# Sequence changes in a nanobody designed against 8-oxo-dGTP diphosphatase

The target was 8-oxo-dGTP diphosphatase from Syntrophobacteraceae.

Target sequence: MEDRDRAKQVTAAILLRGREVFIAQRPPGDRLAFRWEFPGGTVEEGETPEACLKREMEEEFGIQVQVLSFFARSLYRYDHGLIDLQAYRVRWTGGRLQPRVHAAVAWVPISRLDRYDLAPADRPFVQKLRCELDTKRK

Starting nanobody, numbered sequentially along its chain: QVQLVESGGGLVQAGGSLRLSCAASRSDVRLLLMGWYRQAPGKQRELVADIIISGNTIYADSVKGRFTIARDNAKNTAYLQMNSLKPEDTAVYYCNALLEGEGGEQLWGQGTQVTVSS

Predicted starting complex, target first:
């Protein structure tokens, strides 16, 4: 396996409220500072993506979530390597939202996600969210 | 102008097995991801399984434990071993790949029919 093909496994939460989705703005000093993302984090050694996502949502926002199902995978080449971003549908089950690391958070109508400067790896999830919303209206 | 050539579909009885293959028409390109989607009549196309160039795999819940995806990076070929087939697996199966390069081009095969009779 070549070093350039080594992928960092990263999780993302698809947390819905009606027709809105939760996104968070990356902090200053970050490589992608102030870009928006579906929040999550890097999967640690020995950790499942589901356990990672539960841990990250509690650490970053103070909330407990239940992981419901796999949503989508986005494979993206950044200058620092290959990112395997795996998104899961989650449900908020407890805790009070207290953003601890992000510059901002937002509940955004899916139809308005194109107004946010999302990190490149996260952008494919917007299209899938829109397609799923349109299908349910039919 | 890379094409995906699919093979291995057909008719099989419930409980049987099939092996799908998908090969890129060129070996001098890099495919960051290869996988299969399926679409039954009147239903949305859904992910069945995929595998990235480093070997990490994802499976739909409905096929976990029954289907296995693998790839041969030297041949730009992916294989889907489908065991313990059920009538619910009946669909057109589409090979999908992500071509490395500017824009992240997605490639799709033309599809192969899999029919599982009860």
């Amino acid at each position: 396996m070549e070093d350039r093909d080594r992928a960092k496994q990263v999780t993302a939460a698809i947390l819905l409220r009606g027709r809105e989705v939760f996104i968070a703005q990356r902090p200053p000093g970050d490589r992608l500072a102030f870009r928006w993302e579906f929040p999550g984090g890097t999967v640690e050694e020995g950790e499942t993506p589901e356990a990672c996502l539960k841990r990250e949502m509690e650490e970053e926002f103070g909330i407990q979530v239940q992981v419901l199902s796999f949503f989508a995978r986005s494979l993206y080449r950044y200058d620092h390597g290959l990112i395997d971003l795996q998104a899961y549908r989650v449900r908020w089950t407890g805790g009070r939202l207290q953003p601890r690391v992000h510059a901002a958070v937002a509940w955004v109508p899916i139809s308005r996600l194109d107004r946010y400067d999302l990190a490149p790896a996260d952008r494919p999830f917007v299209q899938k969210l829109r397609c799923e919303l349109d299908t349910k209206r039919k | 102008q890379v094409q995906l050539v699919e093979s291995g579909g057909g008719l099989v009885q419930a409980g049987g097995s099939l092996r799908l293959s998908c090969a890129a028409s060129r070996s001098d390109v890099r495919l960051l991801l290869m996988g299969w989607y399926r679409q039954a009549p009147g239903k949305q196309r859904e992910l069945v399984a995929d595998i990235i160039i480093s070997g990490n795999t994802i499976y739909a819940d409905s096929v976990k434990g029954r289907f296995t995806i693998a790839r041969d990076n030297a041949k730009n070929t992916a294989y889907l071993q489908m065991n313990s087939l059920k009538p619910e697996d009946t669909a057109v199966y589409y090979c999908n790949a992500l071509l490395e390069g500017e824009g992240g081009e997605q490639l799709w095969g033309q599809g192969t029919q899999v029919t599982v009779s009860s």

Every structure and binding outcome described here was computed rather than measured.

1. The first mutant carried L33→F in the binder's CDR1, and computed binding fell sharply. L33 had only grazed target R73 and L75, and with phenylalanine there the nanobody could not be placed reliably on the target. Such faint original contacts did not explain the loss. The starting design remained the baseline.

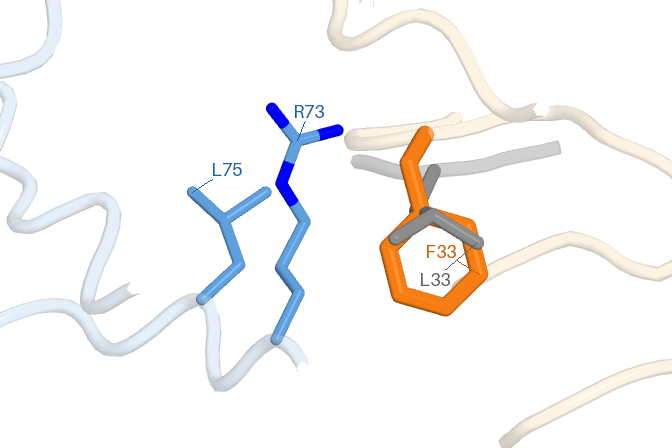
Binder L33→F near target R73 and L75, with the old side chain gray, the new one orange and target residues blue. Here and below, any dashes link polar atoms that lie close in one sampled model; a bond that most other predictions lack is treated as absent in the text.

2. The combination L33→F, I58→H and L98→Q was predicted to strengthen binding. The nanobody shifted, and its F33 and D50 packed against target R73. In CDR2, I58 had touched target F70, R73 and Q86, whereas H58 kept only F70. In CDR3, Q98 preserved leucine's packing against target L75 and added a hydrogen bond to its backbone, which a leucine side chain cannot make. Binder Q106 gained a hydrogen bond to the backbone of target R73 and contact with P124, although losses included the salt bridge from binder R30 to target E2. The ring at 33 apparently needed one or both accompanying changes. All three entered the baseline.

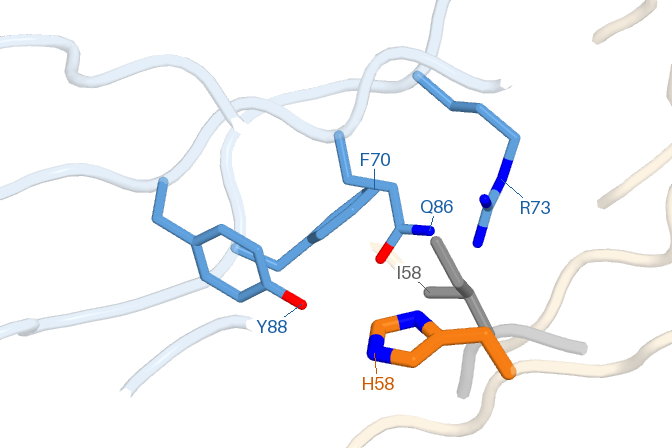
Binder I58→H with target F70, R73, Q86 and Y88.

3. Together, R30→K, I53→V and Q98→E were predicted to be very harmful. No dependable complex emerged. In the baseline, binder R30 formed a salt bridge with target D5, and binder I53 rested against the same residue. Glutamate at 98 may have put an unpaired charge beside target L75, but its effect was not isolated.

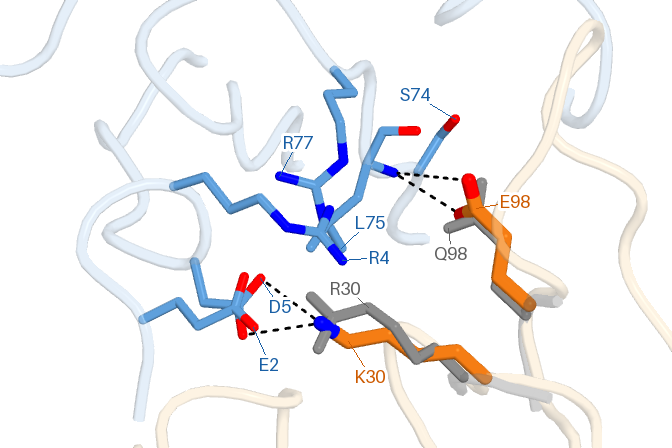
Binder R30→K and Q98→E with target residues including R4, D5, L75 and R77.

4. With F33→N, computed binding dropped steeply. The smaller, polar side chain lay against target L75 instead of R73, and binder Q106 lost its contacts with target R73 and P124. This suggested that the flat ring, a good partner for arginine, also helped hold CDR3 in position.

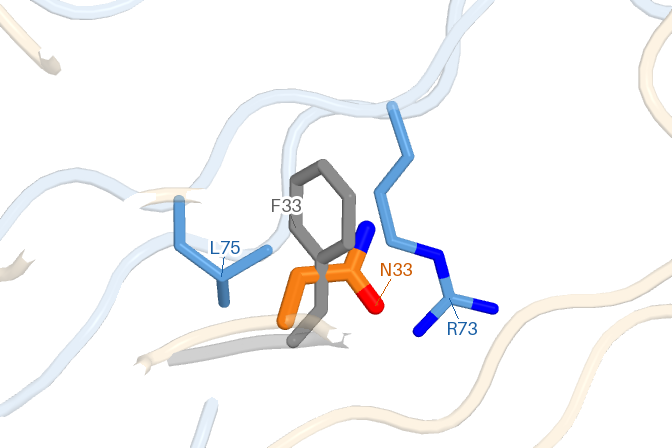
Binder F33→N beside target R73 and L75.

5. The CDR2 changes D50→V and I53→Y were predicted to weaken binding greatly, and the nanobody's placement became uncertain. Valine could not reproduce the salt bridge from binder D50 to target R73, while tyrosine added bulk where I53 had met target D5. Either could have been responsible.

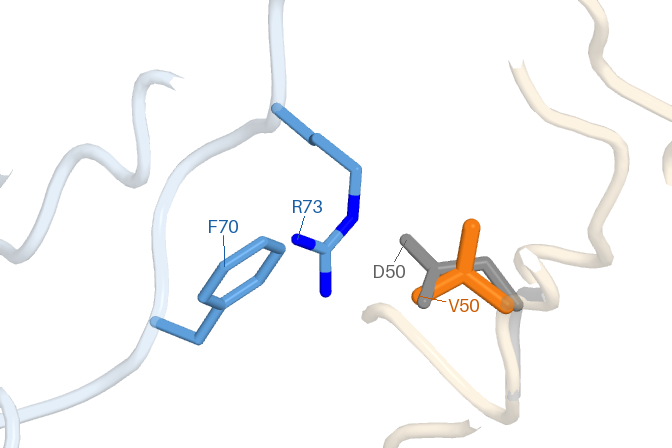
Binder D50→V, overlaid on the baseline pose, with target F70 and R73.

6. Computed binding went down with S54→Y and E100→A. Binder S54 had touched target M1, and the larger Y54 reached D5, R6 and L82. However, A100 lacked glutamate's salt bridge to target R77, and binder R30 lost its bridge to target D5. The added packing apparently did not make up for the missing charge pairs.

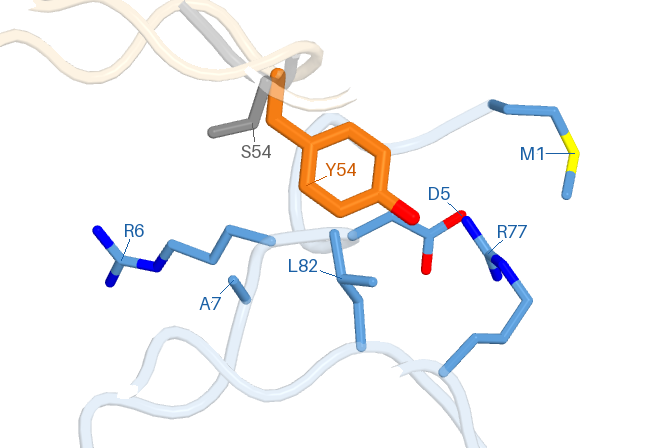
Binder S54→Y with target residues including M1, D5, R6 and L82.

7. The single CDR1 change L32→A was predicted to be highly harmful. Alanine still touched target L75, as leucine had, and binder H58 gained a hydrogen bond to target R73. The contacts alone therefore did not explain the result, though a methyl group would be expected to cover less of the hydrophobic L75.

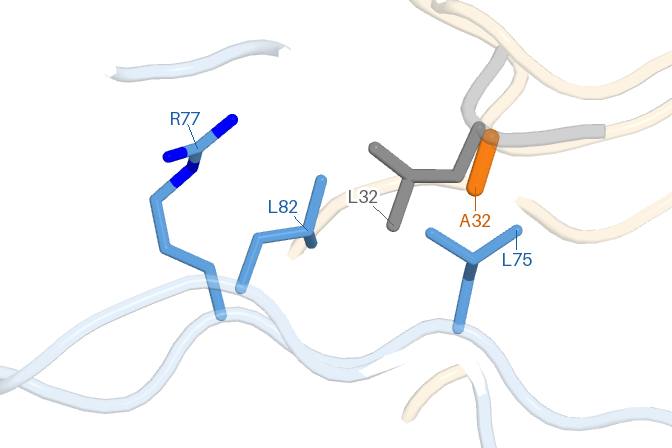
Binder L32→A near target L75, R77 and L82.

8. I52→Y, in CDR2, lowered computed binding substantially. Tyrosine retained isoleucine's packing against target R73 and L75 and added a hydrogen bond to R73. Yet the nanobody moved, and its H58 lost contact with target F70. The ring was perhaps too large to fit without disturbing the surrounding interface.

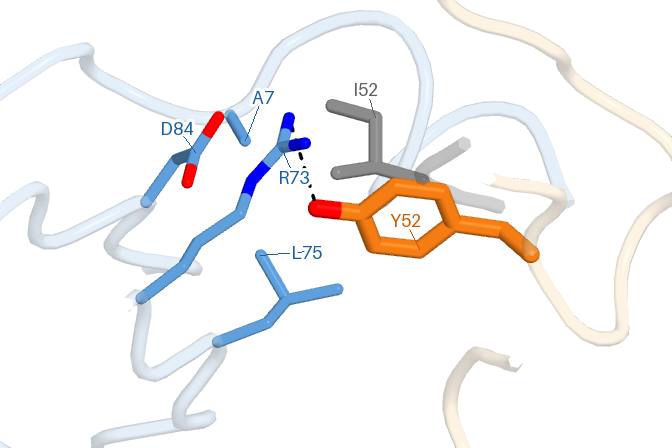
Binder I52→Y with target A7, R73, L75 and D84.

9. F33→Y was predicted to weaken binding markedly. The ring still lay against target R73, and binder I52 and N56 gained contacts with target D84 and R73, respectively. Binder Q106, however, lost its hydrogen bond to the R73 backbone. Even an added hydroxyl seemed enough to upset the arrangement around this arginine.

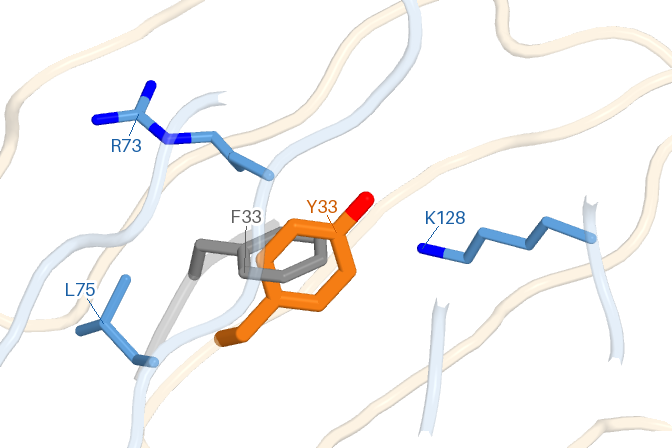
Binder F33→Y with target R73, L75 and K128.

10. Pairing F33→L with H58→N produced a large fall in computed binding. The two rings had rested against target R73 and F70, respectively, whereas their replacements scarcely reached the target. Binder Q106 again lost target R73 and P124. The pattern resembled that of F33→N, although the share due to N58 was unknown.

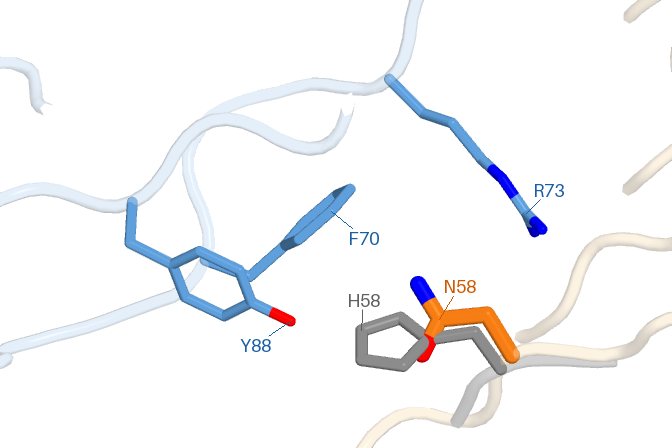
Binder H58→N near target F70, R73 and Y88.

11. The mutant combining L32→A, S54→D and E100→Q was predicted to bind far more weakly. It gave no trustworthy pose. A32 had already fared poorly alone, and neutral Q100 could not preserve the salt bridge to target R77. The effect of a negative charge at 54, formerly beside target M1, could not be separated from these.

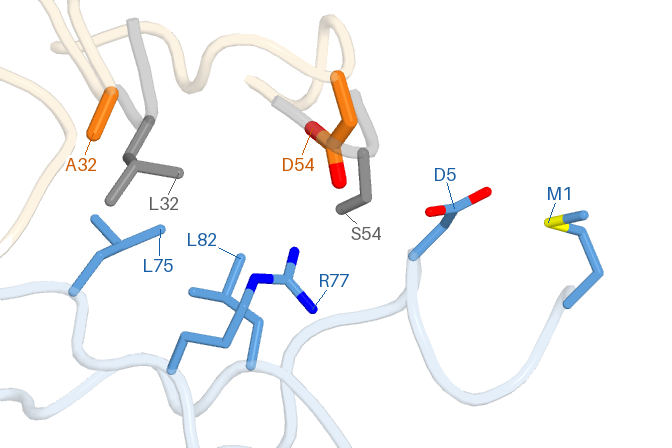
Binder L32→A and S54→D with target M1, D5, L75, R77 and L82.

12. With G101→S and G103→P in CDR3, computed binding went up. Neither glycine had made a lasting contact with the target, and nor did S101. P103, however, packed against target Y76, and binder Q98 gained a hydrogen bond to target S74. Proline sits well against aromatic rings, and replacing flexible glycines may also have steadied the loop. Neither change was tested alone, and both joined the baseline.

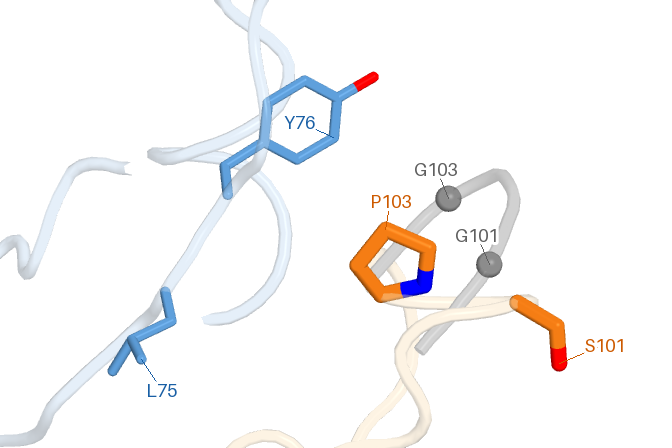
Binder G101→S and G103→P near target L75 and Y76, with the previous binder overlaid on the new pose.

13. F33→Y together with I53→N was predicted to be strongly harmful. Y33 stayed against target R73, but N53 gave up isoleucine's contact with target D5. Binder Y37 and Q106 formed hydrogen bonds to target K128, while Q106 lost its bond to the R73 backbone, as it had with Y33 alone. The new polar contacts appeared to be poor substitutes.

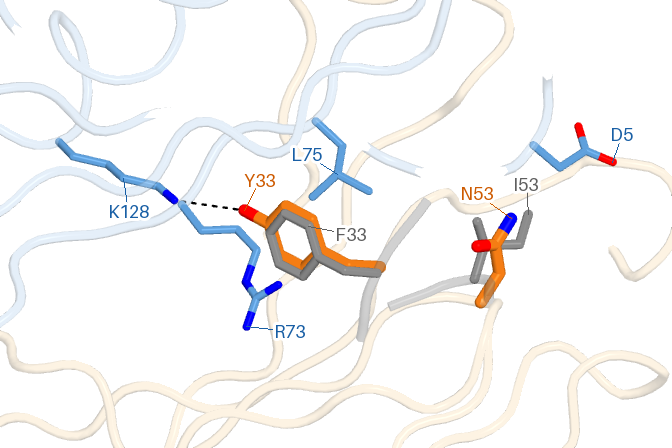
Binder F33→Y and I53→N with target D5, R73, L75 and K128.

14. Computed binding fell heavily after E100→L. In this baseline, binder E100 formed salt bridges with target R4 and R77, and with leucine the complex could no longer be modelled with confidence. A hydrophobic side chain cannot balance those positive charges, so the carboxylate was probably an important anchor.

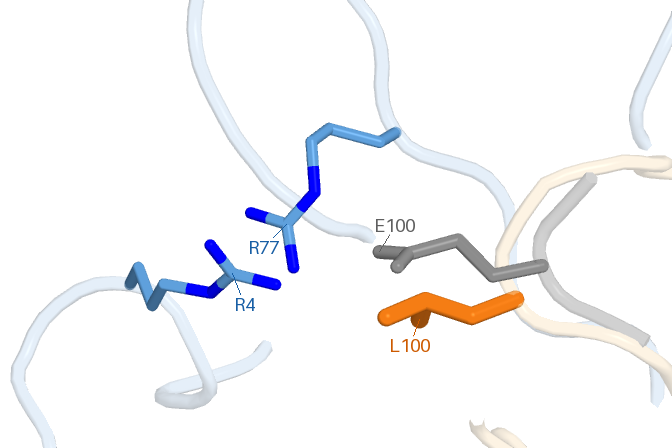
Binder E100→L, overlaid on the baseline pose, with target R4 and R77.

15. The CDR3 change G104→Y was predicted to be helpful. Glycine had only brushed target R123 and P124. Tyrosine packed against target Y76, P120 and R123 and formed hydrogen bonds to Y76 and R123. A broad ring with a polar tip plausibly suited this mixed surface, outweighing the loss of the bond between binder Q98 and target S74. Y104 was carried into the baseline.

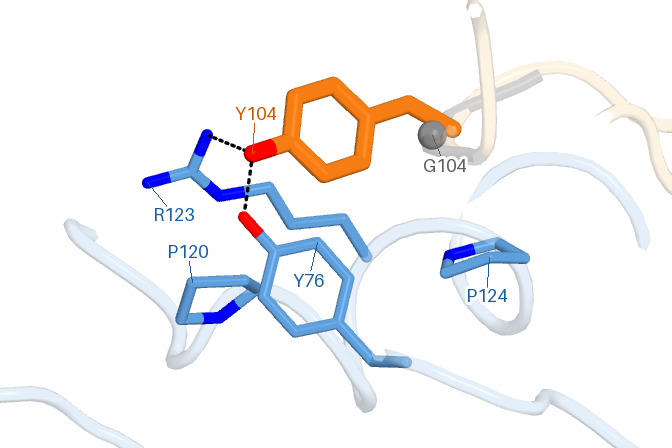
Binder G104→Y with target Y76, P120, R123 and P124.

16. L32→I and P103→Y were jointly predicted to weaken binding severely. The mutant had no well-defined position on the target. Binder L32 had lain against target L75, and binder P103 against target Y76. Different branching at 32, or added bulk and lost rigidity at 103, might have spoiled the fit.

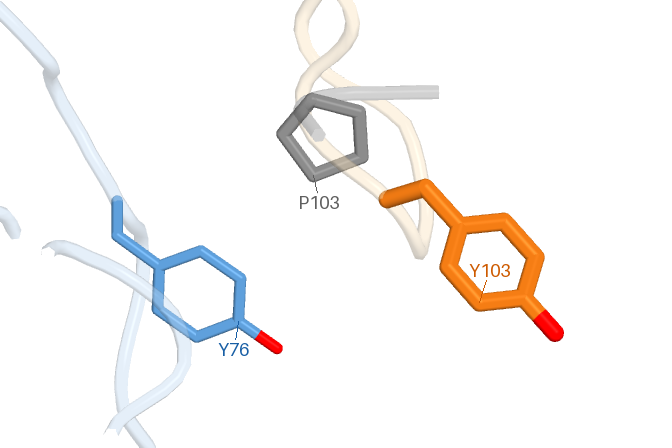
Binder P103→Y, overlaid on the baseline pose, beside target Y76.

17. With H58→E, E100→L and E105→M, computed binding went far down, and no reliable pose was found. In the baseline, binder H58 now packed against and hydrogen-bonded to target R73, while binder E105 hardly met target Q127. Removing the salt bridges from binder E100 to target R4 and R77 was probably sufficient, given mutant 14, so the other changes could not be judged.

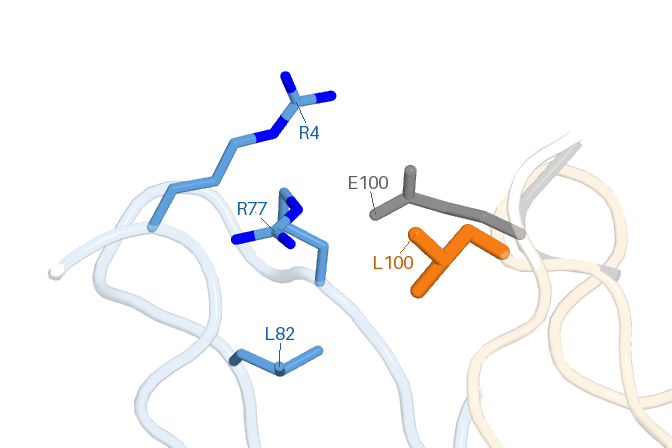
Binder E100→L, overlaid on the baseline pose, with target R4, R77 and L82.

The best design was mutant 15, which carried L33→F, I58→H, L98→Q, G101→S, G103→P and G104→Y. Its interface was modelled with confidence, and its predicted binding was far stronger than that of the starting nanobody.

Final sequence: QVQLVESGGGLVQAGGSLRLSCAASRSDVRLLFMGWYRQAPGKQRELVADIIISGNTHYADSVKGRFTIARDNAKNTAYLQMNSLKPEDTAVYYCNAQLESEPYEQLWGQGTQVTVSS

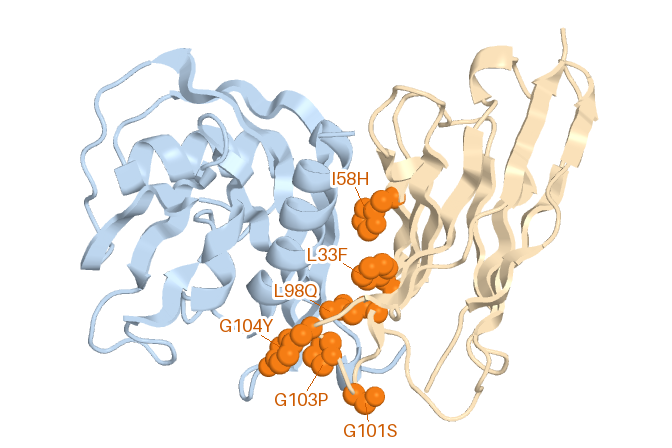
The final complex, with the target pale blue, the binder pale orange and side chains that differ from the start as orange spheres.

Overall, the predictions favored a binder that covered the target strand from R73 to R77. Target R73 was best served by phenylalanine at binder position 33, with aspartate at 50 supplying a countercharge and histidine at 58 a hydrogen bond. Target L75 suited the medium-sized aliphatic side chains of binder L32 and I52. Binder glutamines at 98 and 106 bonded to the strand's backbone, and framework L47 covered target F70. F33 was favored in the company of H58 and Q98, but not on its own.

Around this core, the models favored glutamate at binder position 100 to meet target R4 and R77, and retained binder R30 and I53 beside target D5. Proline at 103 and tyrosine at 104 extended CDR3 onto target Y76, with the tyrosine also reaching the helix bearing P120 and R123. The predictions argued against shrinking binder L32, putting tyrosine at 52, replacing F33 even with tyrosine, or removing the charge at 100. New hydrogen bonds were no guarantee of better computed binding, particularly when the established contacts around target R73 were disturbed.